Side-chain substitutions in a minibinder against a Verticillium dahliae oxidoreductase

The target was an NADP-dependent oxidoreductase domain-containing protein from Verticillium dahliae, or possibly one domain of it.

Target sequence: MPTIESVTLLNGEMMPKLGFGVYLSPPEVLERLHAEGKAKSIGVSNFGIQHIEGLKRTAKVWPPHVNQIELHPWLQQKEIVSYCNNHGITVQAYCPLARGQRFDDVTLQRVAEKHDVAPSQILIKYSLQKGWVPLPKSDNPARIEANFNVQFTLDNDDMIGLDGLDQGRAGALVQAVDN

Starting minibinder, 68 residues: EEEVELTPAEAIAILREGRMRVVATPEGARVYDEETDRLITNPQPVQRTADGDYIVFLPNGDLPLEAN

The site centred on an extended stretch of the target, A35 to S45, whose backbone paired with binder strands 1 and 5. Around it lay a strand carrying E13 to P16, a sheet surface bearing V66, Q68 and Q92, and a helix bearing H51, L55 and A59. All structures and binding outcomes here were computed, and none came from an assay.

1. The short version for P26R with N60Y: likely worse binding than the starting design. Binder N60 had hydrogen-bonded to target S45, N46 and H51 and rested against F47, whereas P26 only grazed the target. Tyrosine may have been too bulky for that polar niche, but the variant could not be placed reliably, and neither substitution was tested alone.

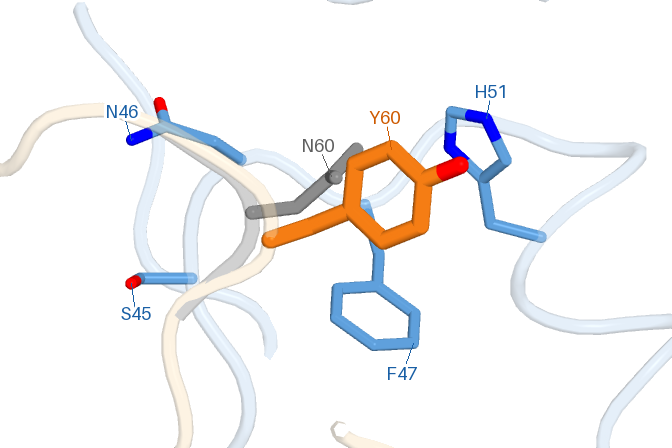
N60Y beside target S45, N46, F47 and H51, with the old side chain gray, the new one orange and target residues blue. Dashes in these pictures mark polar contacts in a single prediction; only those that persist from model to model count as bonds in the text.

2. When P45Q and A50L were introduced, binding was predicted to improve greatly. In strand 4, glutamine exchanged proline's contact with target Y23 for a hydrogen bond to target Q68. In the following loop, leucine kept the backbone bond to target M14 and extended the packing to M15 and P16, a nonpolar patch suited to a larger hydrocarbon side chain. Either or both could have supplied the gain, and the variant became the current lead.

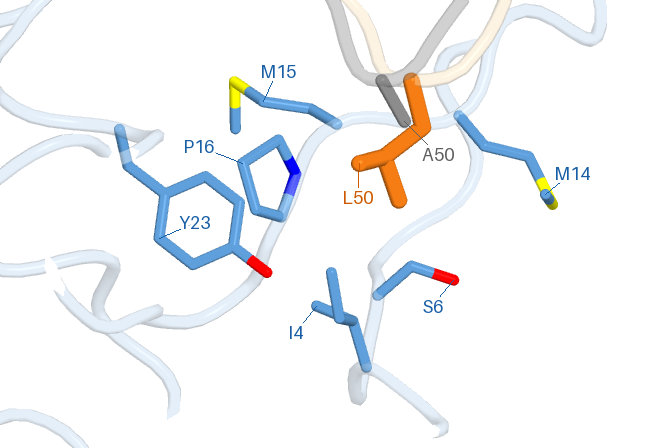
A50L with target M14, M15 and P16.

3. In predicted binding, Q44H with N68Q made the binder superior to the current lead. Histidine in strand 4 preserved the hydrogen bond to target S45 and also packed against it. At the binder's C-terminus, the longer glutamine settled against target C95 and K137, where asparagine had made only glancing contacts. Closer packing may have helped, and both substitutions were carried forward.

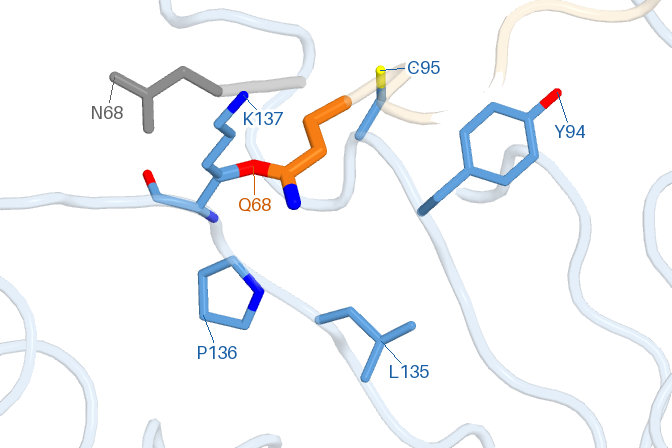
N68Q near target C95 and K137, with the old binder laid onto the new pose.

4. The short version for V23N with F57N: likely far worse binding. Binder V23 had lain against target E36, and F57, in strand 5, had covered target G43, V66, Q68 and Q92. No dependable pose emerged. Small polar amides were presumably poor replacements for these nonpolar strand residues.

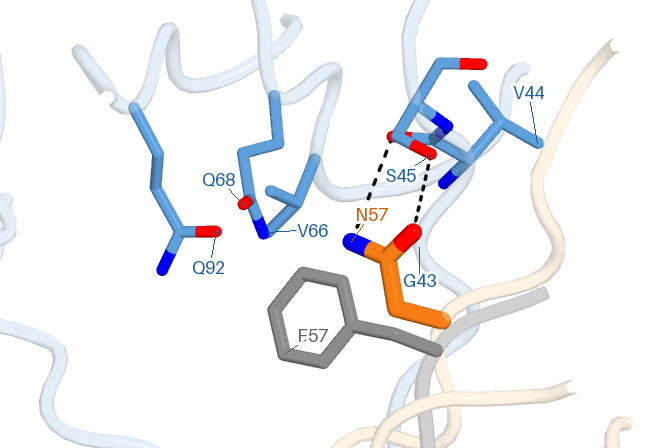
F57N with target G43, V66, Q68 and Q92.

5. With L15K and E34S in the binder, binding was expected to weaken sharply. L15, in helix 1, had packed along target A39 to I42; lysine lost the S41 contact, though it bonded to the backbone of target K40. Serine gave up the salt bridge from binder E34 to target K38. Partly burying one charge while unpairing another was a plausible cost.

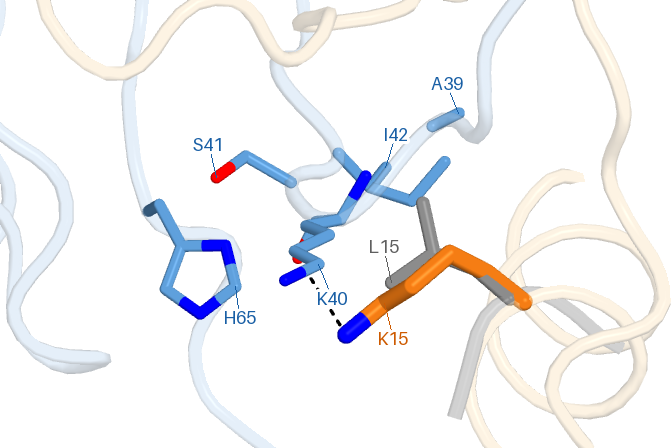
L15K with target A39, K40, S41 and I42.

6. As modelled, M20S alone left the binder far inferior to the current lead. This strand 1 methionine had both packed against target A39 and paired with its backbone, and the serine variant had no trustworthy pose. Since serine offers the same backbone groups, the loss probably reflected methionine's nonpolar bulk, whether at the interface or within the binder's fold.

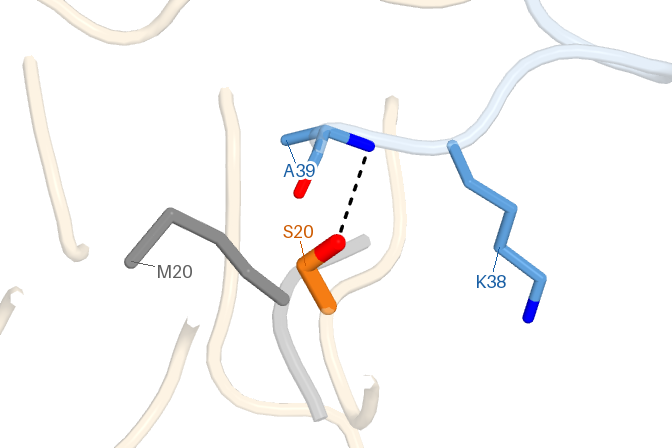
M20S beside target K38 and A39.

7. In brief, E34R with V46I meant likely worse binding. Arginine turned the salt bridge with target K38 into a meeting of positive charges. Isoleucine in strand 4 merely brushed target Y23, where valine had held no lasting contact. Repulsion was the readier explanation, although it was not isolated.

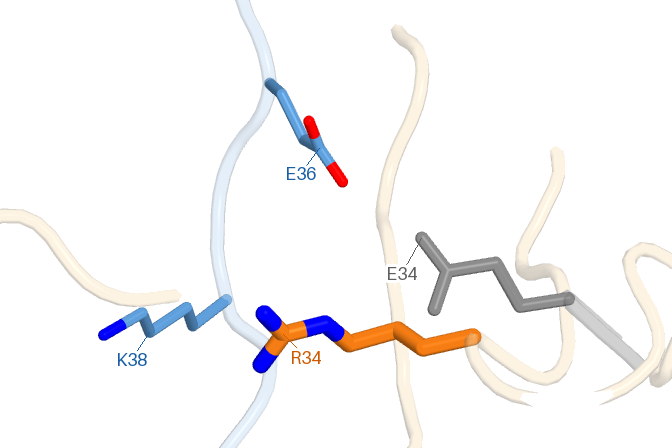
E34R with target E36 and K38.

8. When E17A was introduced, predicted binding improved, and the variant became the current lead. Neither residue at this helix 1 position engaged the target steadily. Elsewhere, binder D62 gained a hydrogen bond to target H51, and binder H44 stopped packing against target S45. The contacts gave no direct explanation for the gain.

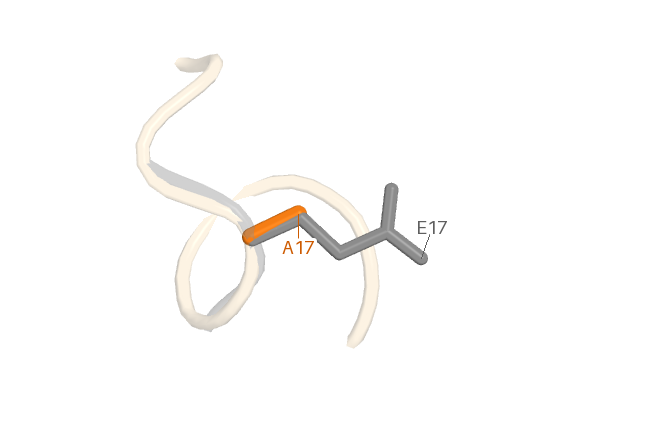
E17A, with no target residue close enough to be drawn.

9. In terms of computed binding, Y54W with G61P surpassed the current lead. Tryptophan in strand 5 retained tyrosine's backbone bonds and its packing across target G37, K38 and A39, while the larger ring also reached A35. Proline met target F47 from a loop position where glycine had made no stable contact, and may also have stiffened the loop. Both were kept, their separate contributions unknown.

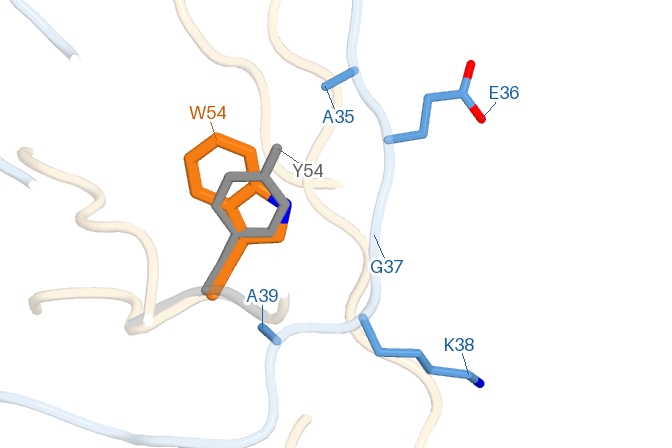
Y54W with the target stretch from A35 to A39.

10. The short version for P26V with F57L: likely much worse binding. Valine added target L30 to proline's contact with E31. Leucine still touched target G43 and Q68 but no longer reached V66, and binder H44 lost its hydrogen bond to target S45. Nonpolar character without the reach of the phenyl ring may have been insufficient at position 57.

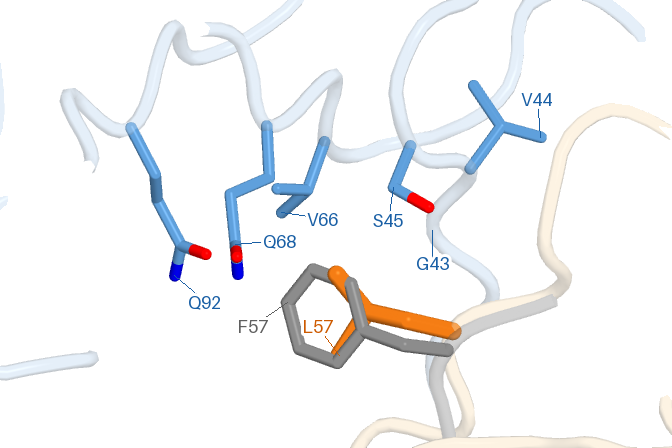
F57L with target G43, V66 and Q68.

11. With H44I and R48T introduced, binding was predicted to stay about the same, and the current lead stood. Isoleucine forfeited the hydrogen bond to target S45, while threonine, like arginine, only skimmed target P16. Neither of these strand 4 side chains appeared to contribute much.

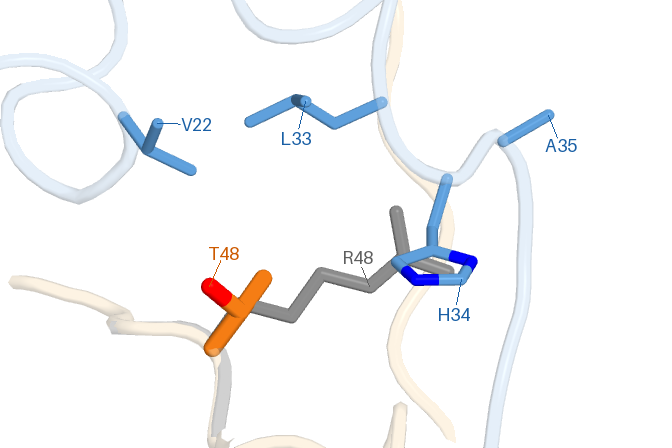
R48T near target L33, H34 and A35.

12. V22L with A24I made the binder inferior to the current lead in modelled binding. Both strand 1 positions kept their backbone bonds, to target G37 and A35 respectively, and isoleucine added packing against L33 and A35. However, binder I12 lost target V61, and binder L15 lost target A39 and K40. Extra bulk on the strand may have displaced helix 1.

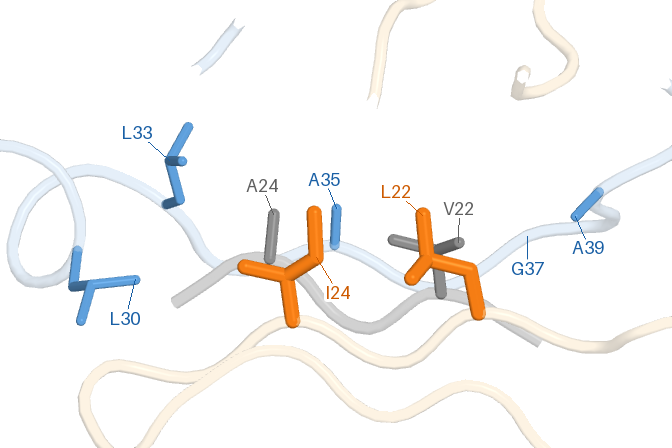
A24I and V22L with target L33, A35 and G37.

13. In short, I12V with R21A likely left binding unchanged, and neither was adopted. Valine in helix 1 held on to target I42 but fell short of L55 and V61, and alanine removed the salt bridge to target E36. These contacts seemed dispensable, unless the two substitutions had offsetting effects.

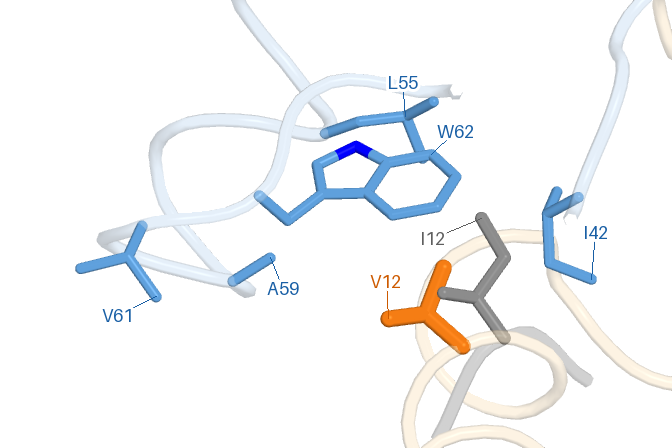
I12V with target I42, L55 and V61.

14. Once D51E and F57K were introduced, binding was expected to weaken greatly. Glutamate remained near the like charge of target E13 and lost aspartate's hydrogen bond to the M14 backbone. Lysine bonded to target Q68 and Q92 but abandoned V66. Together with the asparagine and leucine variants, this suggested that the surface preferred an aromatic ring, although F57 was never replaced alone.

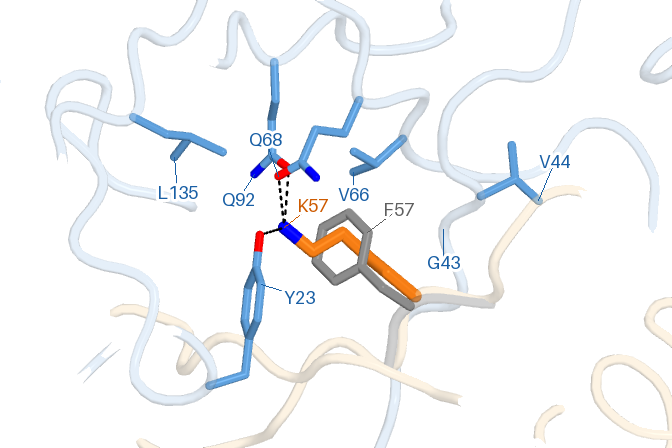
F57K with target G43, V66, Q68 and Q92.

15. For predicted binding, V23K with D51N was on par with the current lead, which was retained. Lysine lay against target E36 as valine had. Asparagine kept the packing against target E13 and the bond to the M14 backbone while removing a negative charge. The apparent repulsion from E13 had therefore probably cost little.

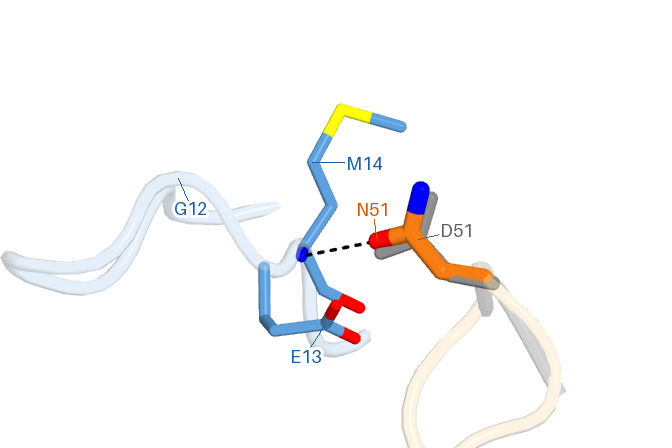
D51N beside target G12, E13 and M14.

16. The short version for L15S with Q45W: likely worse binding. Serine bonded to the backbone of target A39 but preserved only the I42 portion of leucine's packing. Tryptophan maintained the hydrogen bond to target Q68 and added contacts with L24 and S45. As with lysine, a new hydrogen bond from position 15 seemed a poor trade for nonpolar coverage.

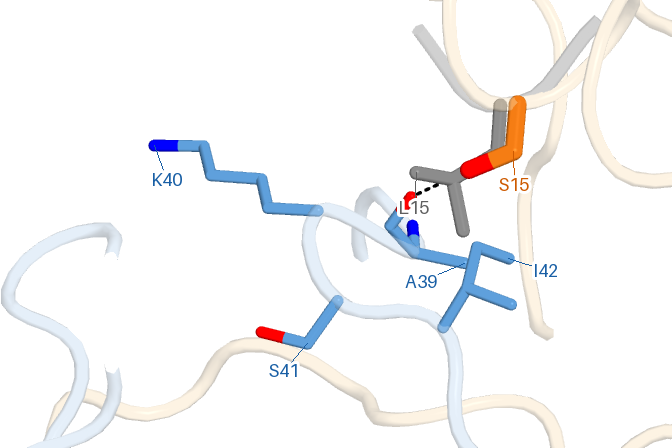
L15S with target A39, K40, S41 and I42.

17. When R48M and T49Y were introduced, computed binding fell steeply. Methionine scarcely reached target L33. Tyrosine replaced threonine's hydrogen bond to target E13 with one to S41, and packed against M15 and S41. Next door, binder L50 lost its backbone bond to target M14 and its contact with M15, suggesting that the large ring had pried the loop away.

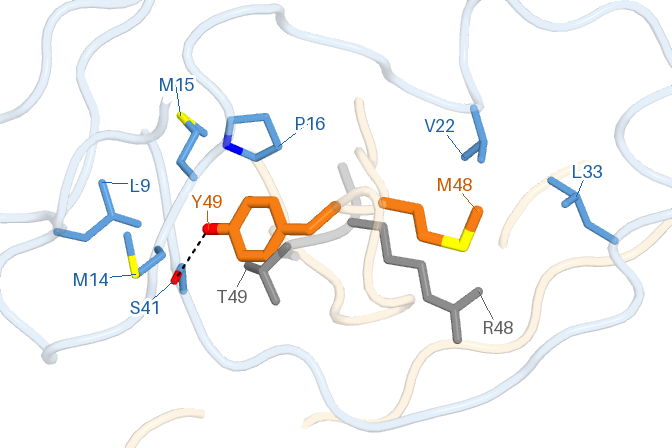
T49Y and R48M with target M14, M15, L33 and S41.

18. In terms of predicted binding, L50F with W54T made the binder far inferior to the current lead. Phenylalanine kept the backbone bond to target M14 but packed only against P16, losing I4, M14 and M15. Threonine surrendered tryptophan's coverage of target A35, G37 and K38, along with backbone bonds to K38 and S41. Erosion of either patch, or both, could have explained the decline.

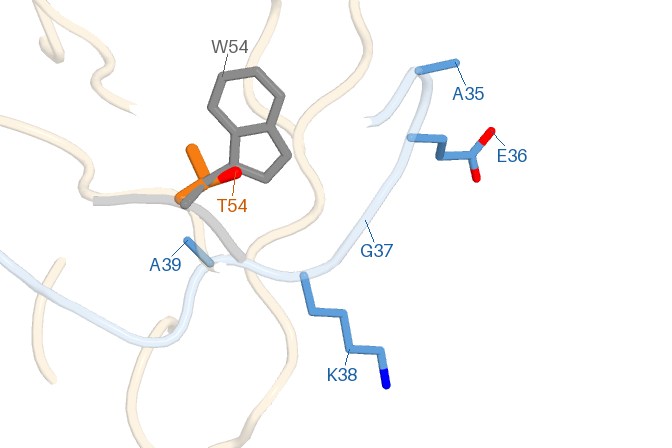
W54T with the target stretch from A35 to A39.

The best design overall was variant 9, which carried E17A, Q44H, P45Q, A50L, Y54W, G61P and N68Q. It was predicted to bind far better than the starting design, with a confidently modelled interface.

Final sequence: EEEVELTPAEAIAILRAGRMRVVATPEGARVYDEETDRLITNPHQVQRTLDGDWIVFLPNPDLPLEAQ

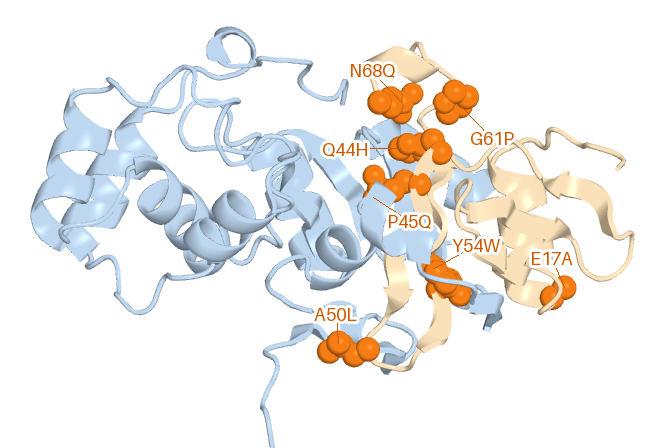
The final complex, with the target pale blue, the binder pale orange and side chains that differ from the start as orange spheres.

The predictions favored a binder whose strands 1 and 5 paired with the backbone of target A35 to S45, supported by well-fitted nonpolar side chains. These were M20 against target A39, L15 along target A39 to I42, W54 over target A35 to A39, F57 reaching target V66, and L50 on target M14 to P16. The preferred polar partners were binder E34 for target K38, Q45 for target Q68, T49 for target E13, and N60 for target N46 and H51. Alanine was favored over glutamate at binder position 17, for no evident reason. Only positions 17 and 20 were tested singly, so the other preferences remained inferences.

Binder positions 12, 21, 23, 44, 48 and 51 each accepted a substitution with little predicted effect. The predictions went against variants with polar residues at 15, 20 or 57, a positive charge facing target K38, or added bulk at 22, 24, 49 or 60, where the binder's backbone ran close to the target's.